Q: How does a nanobody grip a surface that mixes aromatic rings and backbone groups with charges of both signs? The target is the Fe-S cluster assembly protein HesB from Paenibacillaceae.

Target sequence: MTFHVTDEAIRNFQHEWGLKEGQYVRIYAKYSGGGSDAFSVGLNVSVEPIDPAIVKTIGGYRFFVEKSDEWIIRDARLSIDSGQEGIFFKL

Starting nanobody: QLQLVESGGGLVQAGGSMRLSCAASGFSDIEFLGWHRQAPGKQRELVAKIVDGKALYDDSVKGRFTISRDNTKNTVYLQMNSLKVEDTAVYYCAALVDLKNRYVEYWGQGTQVTVSS

Folding the sequences together gives this model.
């Protein structure tokens, strides 16, 4: 049960998102409205952990998943990466 | 269609004040909206942003700059007080937009702020 954040994503968070060292980043499942039942992975940089399943410090940032979202990291290798089209997710 | 238009820059003496404005149009699902700056020969750096209604500041401007948003005009402002020569830079309005499968950064064209001693 884990997830990965690439060096490219860390660089994007620093330069484009302006995240400061020690800042929390929540990884969560969000429902994308509009006619699809599929979820997507989201990031929230405005919150602190309440009851996390995991907290992992990567590149100086504290990424965490709440227990209610634990299923997104249980059986899949979630990766947070960056390209020319911004931050994206691999599952 | 998606536009960020900065205004309000110019020349100001050290110790003075200036207010920047950024009008955002055509955007939906903005994750955060804020200001970056780039001094000559330096990399672009965060100045201030609003995330979920909360203001966040770089330590170099905390207590001197104030970011605010006018929800009725979809406009974000940067009030800059006690300006220093080190604040001289091109100031860019930036929006982080939440697309279903990725987060994308949009940037305005920038407005020059020059602080003279």
């Amino acid at each position: 049960m884990t997830f990965h954040v690439t060096d490219e994503a860390i660089r994007n968070f620093q330069h484009e998102w302006g995240l400061k060292e020690g800042q929390y980043v929540r990884i969560y499942a969000k429902y994308s409205g509009g006619g699809s039942d599929a979820f997507s992975v989201g990031l929230n940089v405005s919150v602190e952990p309440i009851d996390p399943a995991i907290v992992k410090t990567i590149g100086g940032y504290r990424f965490f998943v709440e227990k209610s979202d634990e299923w997104i990291i249980r059986d899949a290798r979630l990766s947070i990466d960056s390209g020319q089209e911004g931050i994206f997710f691999k599952l | 269609q998606l536009q960020l238009v900065e205004s309000g820059g110019g020349l100001v003496q050290a110790g003075g004040s200036m207010r920047l404005s950024c009008a955002a149009s055509g955007f939906s699902d903005i994750e955060f909206l804020g200001w970056h700056r780039q001094a000559p020969g330096k990399q672009r750096e965060l100045v201030a942003k609003i995330v979920d209604g909360k203001a966040l500041y770089d330590d170099s401007v905390k207590g001197r700059f104030t970011i605010s948003r006018d929800n009725t005009k979809n406009t974000v402002y940067l009030q800059m007080n006690s300006l220093k020569v080190e604040d001289t830079a091109v100031y860019y309005c930036a929006a982080l937009v939440d697309l279903k499968n990725r987060y994308v950064e949009y940037w305005g064209q920038g407005t020059q702020v020059t602080v003279s001693s």

A: It has to cover the nonpolar parts while leaving polar groups with partners or water. All structures here are models, and all outcomes are predictions drawn from them, not measurements. Numbering runs sequentially along each chain, without an antibody scheme.

Q: What does E105H do in CDR3?

A: It is predicted to bind more tightly and becomes the incumbent, the design to build on and beat. Glu105 hydrogen-bonds to target Asn12 but lies against the like-charged Glu16. His105 bonds to that glutamate's backbone and touches target Trp17, probably relieving repulsion too.

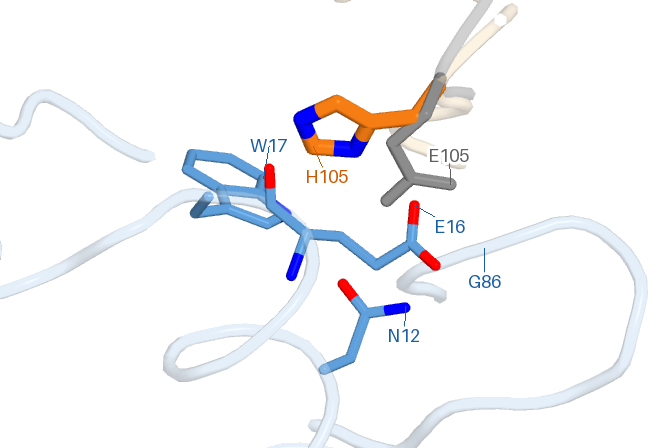
E105H near target Asn12, Glu16 and Trp17, with the old side chain gray, the new orange and target residues blue. Dashes in these pictures mark polar contacts in a single prediction; the text goes by what most predictions agree on, which may be fewer bonds.

Q: And L96D, in the same loop?

A: A large predicted loss. Leu96 rests against target Trp17, whereas aspartate yields no reliable model of the complex. A charge probably suits that ring poorly.

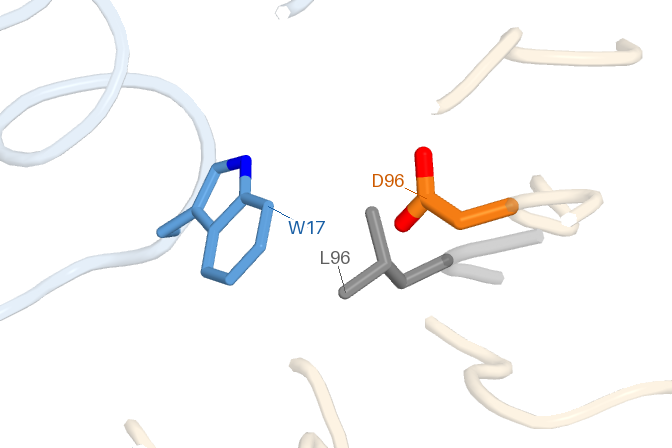
L96D beside target Trp17.

Q: What about Y103L/H105F?

A: The modelled interaction gets weaker, despite new contacts elsewhere. Leu103 still touches target Trp17, Leu43 and Phe89, but loses Gly42 and tyrosine's hydrogen bond to the Leu43 backbone. Phe105 gives up the bond to target Glu16. Either mutation could be responsible.

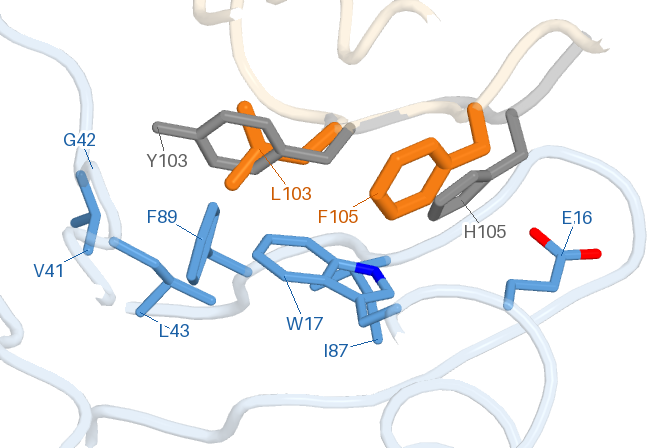
Y103L/H105F among target Glu16, Trp17, Leu43 and Phe89.

Q: Does reversing a CDR3 charge with D98R matter?

A: Predicted binding hardly changes, so the incumbent stays. Asp98's salt bridge to target Lys30 goes, but arginine hydrogen-bonds to target Tyr28, Ser40 and the Val41 backbone, perhaps compensating.

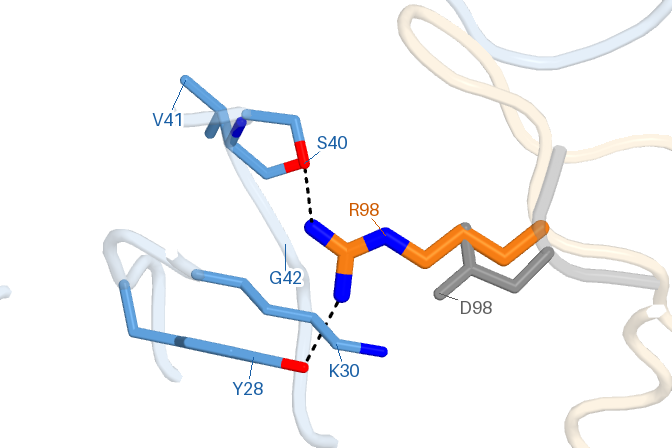
D98R with target Tyr28, Lys30, Ser40 and Val41.

Q: And nearby K100L?

A: It is expected to bind about equally and is not kept. Both residues hold target Ser40 through their backbone, which needs no particular side chain, and leucine adds a similar bond to target Lys30.

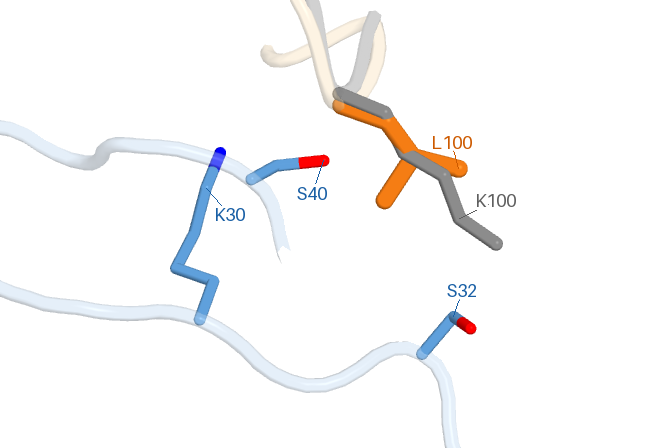
K100L near target Lys30, Ser32 and Ser40.

Q: How does H105R fare?

A: It is predicted to bind far more weakly. Histidine's fit against target Glu16 and Trp17 gives way to no dependable arrangement. Arginine may be too long here, although its charge complements the glutamate.

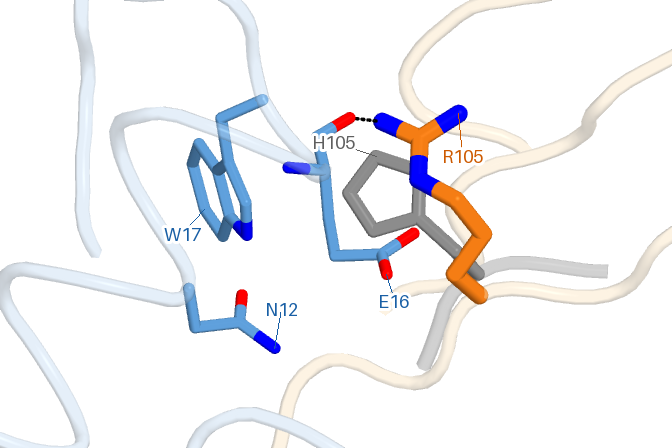
H105R near target Asn12, Glu16 and Trp17.

Q: What happens with K100R/H105V?

A: A large predicted gain makes this the incumbent. Arg100's backbone bonds to target Lys30 as well as Ser40. The compact Val105 touches target Glu16 without histidine's hydrogen bond, and framework Arg44 gains a salt bridge to that glutamate. Valine may leave room for this, but neither mutation is tested alone.

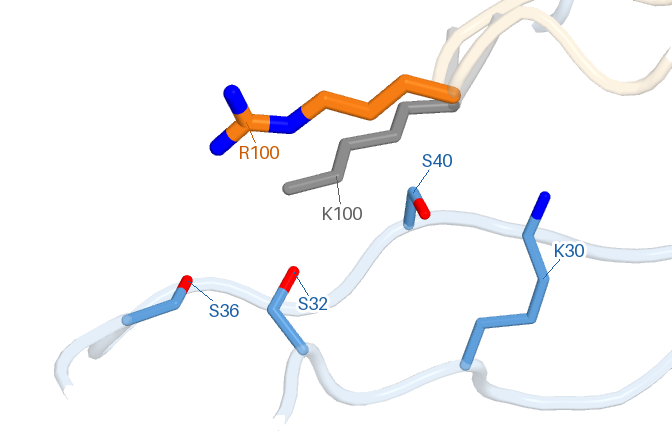
K100R with target Lys30, Ser32 and Ser40.

Q: And L96Q/Y103W?

A: The modelled interaction gets much weaker. Both new residues still touch target Trp17, but Trp103 lacks the bond to target Leu43. The nanobody also shifts, separating its Phe32, Arg44 and Leu46 from target Trp17, Glu16 and Gly18, respectively.

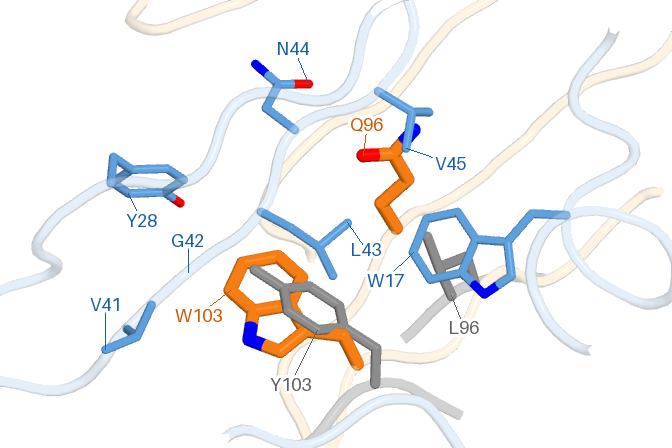
L96Q/Y103W near target Trp17, Gly42 and Leu43.

Q: What does Y103W do alone?

A: It too is expected to be a much weaker binder, so the preceding loss need not come from glutamine. Tryptophan touches more of the target's strands, including Val41 and Phe88, but loses the hydrogen bond to Leu43. Extra bulk apparently cannot replace tyrosine's well-placed hydroxyl.

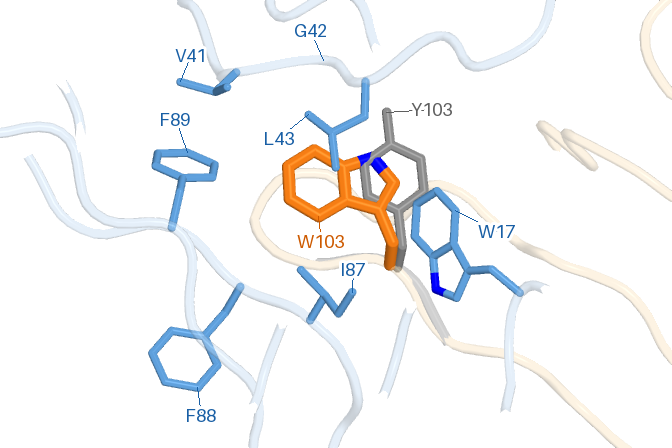
Y103W among target Trp17, Val41, Leu43 and Phe88.

Q: What about L96V?

A: Predicted affinity is about level, and leucine stays. Valine keeps the contact with target Trp17, suggesting that a smaller aliphatic group suffices.

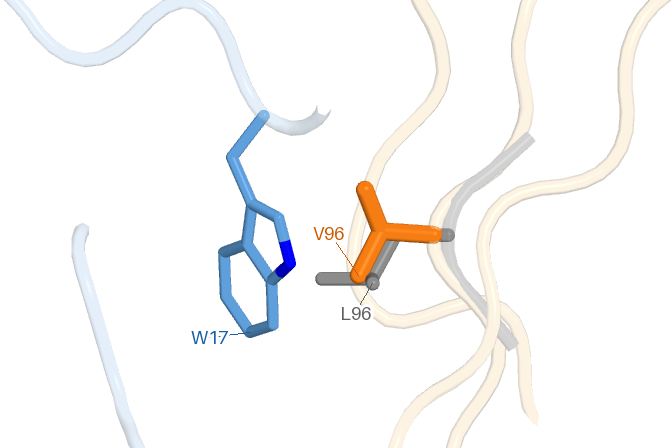
L96V beside target Trp17.

Q: And K49W/V105H, spanning CDR2 and CDR3?

A: This brings a large predicted loss. Trp49 lies against target Trp17 and Val45 but forfeits lysine's hydrogen bond to the Trp17 backbone. His105 recovers its earlier contacts while undoing part of the last gain, so both mutations are suspects.

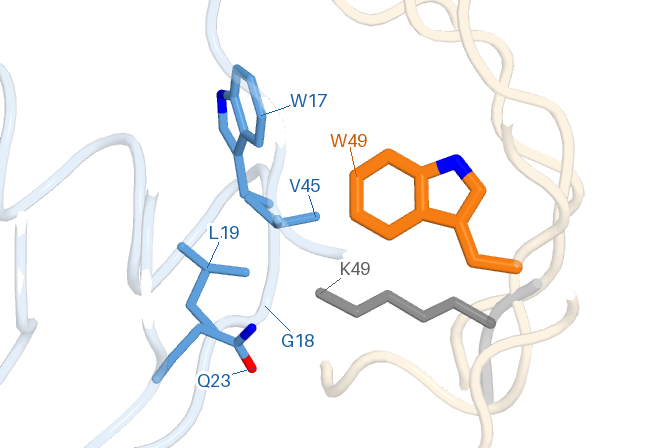
K49W near target Trp17, Gly18 and Val45.

Q: How about F32Y/Y57D, in CDR1 and CDR2?

A: The variant is predicted to bind much more weakly. Phe32's packing against target Trp17 becomes a hydrogen bond from Tyr32 to its backbone, and binder Lys49 loses its own bond there. Position 57 has no persistent contact before or after, though it could affect the loop's shape.

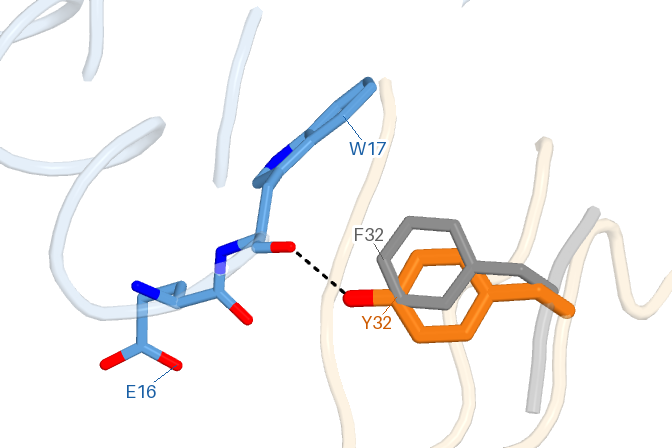
F32Y beside target Glu16 and Trp17.

Q: What follows from N101D in CDR3?

A: The modelled interaction is essentially unchanged, and asparagine stays. Either residue only grazes target Ile87, Phe88 and Phe89, which may explain the tolerance.

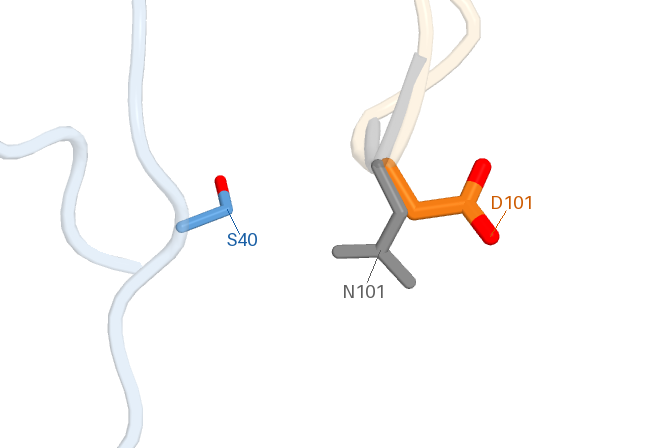
N101D near target Ser40.

Q: And F32P/D98G?

A: A large predicted loss, with no trustworthy placement on the target. The pair removes a ring that meets target Trp17 and the salt bridge to target Lys30. Proline and glycine may also disturb the loops.

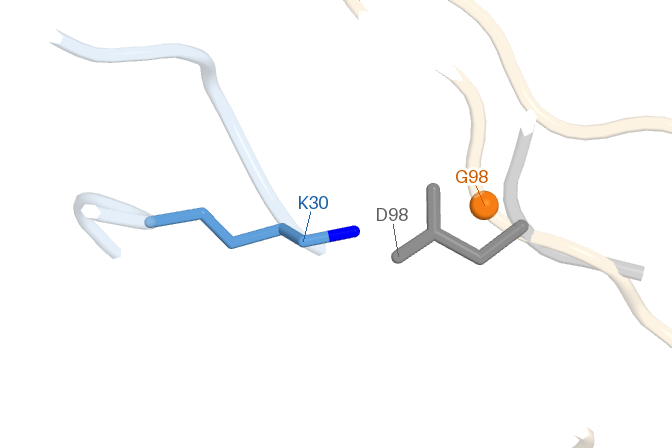
D98G beside target Lys30.

Q: What does L56E/V104R do?

A: It is expected to be a stronger binder and becomes the incumbent. The old residues scarcely reach the target. Now Glu56 in CDR2 lies against target Lys20, and Arg104 in CDR3 forms a salt bridge with target Glu85. Complementary charges plausibly help, although binder Arg44 loses its bridge.

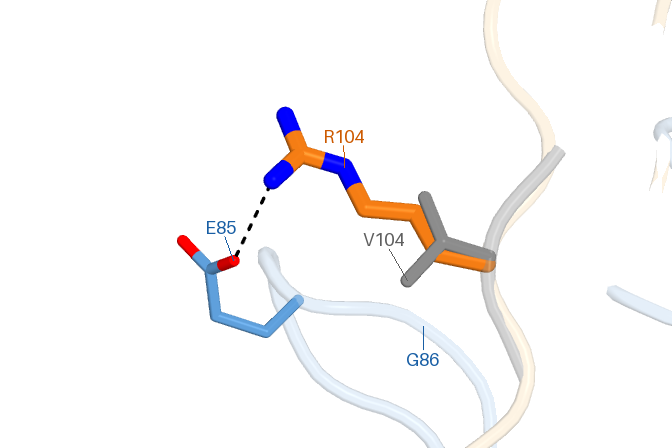
V104R near target Glu85 and Gly86.

Q: What about L96Y/R102H?

A: The modelled interaction gets far weaker. Tyr96 keeps target Trp17 and adds a bond to the Glu16 backbone. His102 still touches target Glu85 and Phe88 but loses arginine's bond to the Glu85 backbone. That loss or crowding at 96 could be the cause.

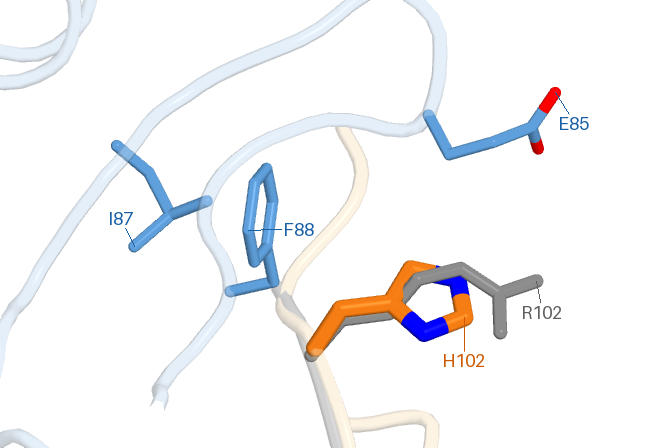
R102H with target Glu85, Ile87 and Phe88.

Q: And K49A/N101S?

A: It is predicted to bind far more weakly. Alanine cannot make lysine's bonds to the backbone of target Trp17 and Gly18, and the nanobody moves, drawing its Phe32 off Trp17. Ser101 remains peripheral, so losing lysine is the likelier cause, though this is not isolated.

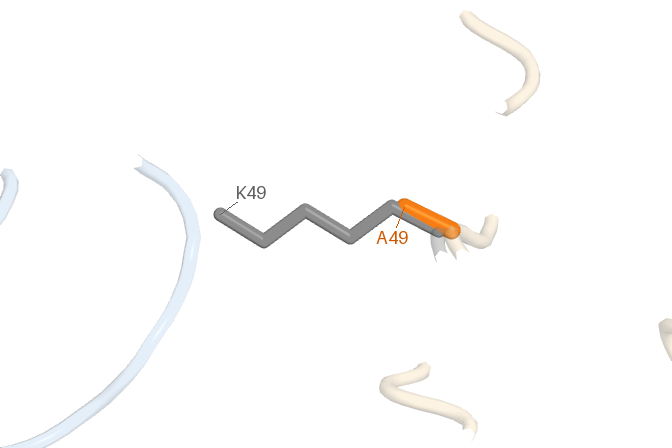
K49A, with the old binder superimposed on the new pose.

Q: How does R104L fare?

A: There is no clear predicted change, and arginine stays. Leucine touches target Glu85 without the salt bridge, suggesting that the bridge itself contributes little.

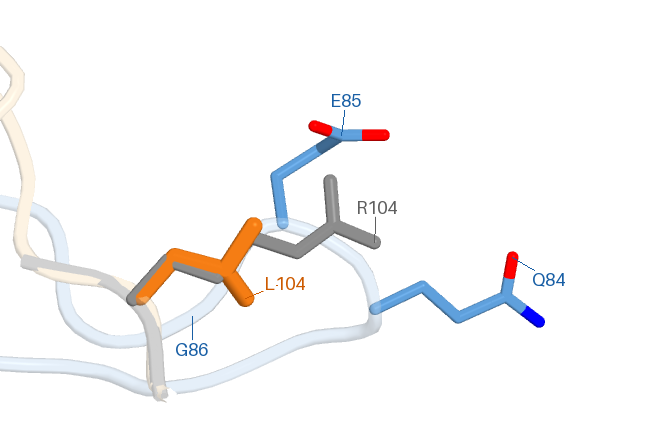
R104L near target Gln84, Glu85 and Gly86.

Q: Which design ranks highest overall?

A: The incumbent, carrying L56E/K100R/V104R/E105V. Its interface is modelled with confidence, and it is predicted to bind far more tightly than the start.

Final sequence: QLQLVESGGGLVQAGGSMRLSCAASGFSDIEFLGWHRQAPGKQRELVAKIVDGKAEYDDSVKGRFTISRDNTKNTVYLQMNSLKVEDTAVYYCAALVDLRNRYRVYWGQGTQVTVSS

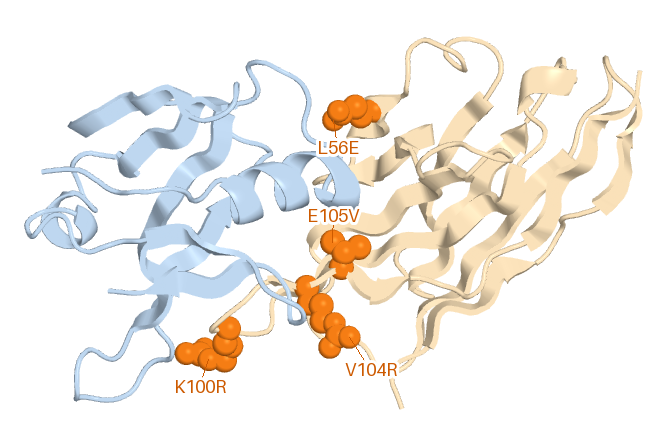
The final complex, with the target pale blue, the binder pale orange and side chains that differ from the start as orange spheres.

Q: So what does this target want from a binder?

A: The predictions favor nonpolar cover for target Trp17, supplied by binder Phe32, leucine or valine at 96, and Tyr103. They also favor hydrogen bonds to the target's backbone, from Tyr103 to Leu43 and Ile87, and from Lys49 to Trp17 and Gly18.

The highest-ranked binder pairs a compact, uncharged Val105 with Arg100, and Glu56 with a residue at 104 long enough to reach target Glu85. Binder positions 98, 100, 101 and 104 each tolerate a change of charge.

The predictions argue against aspartate at 96, tryptophan at 103, and glutamate or especially arginine at 105. Replacing Phe32 or Lys49 also looks risky, though that evidence comes only from paired mutations.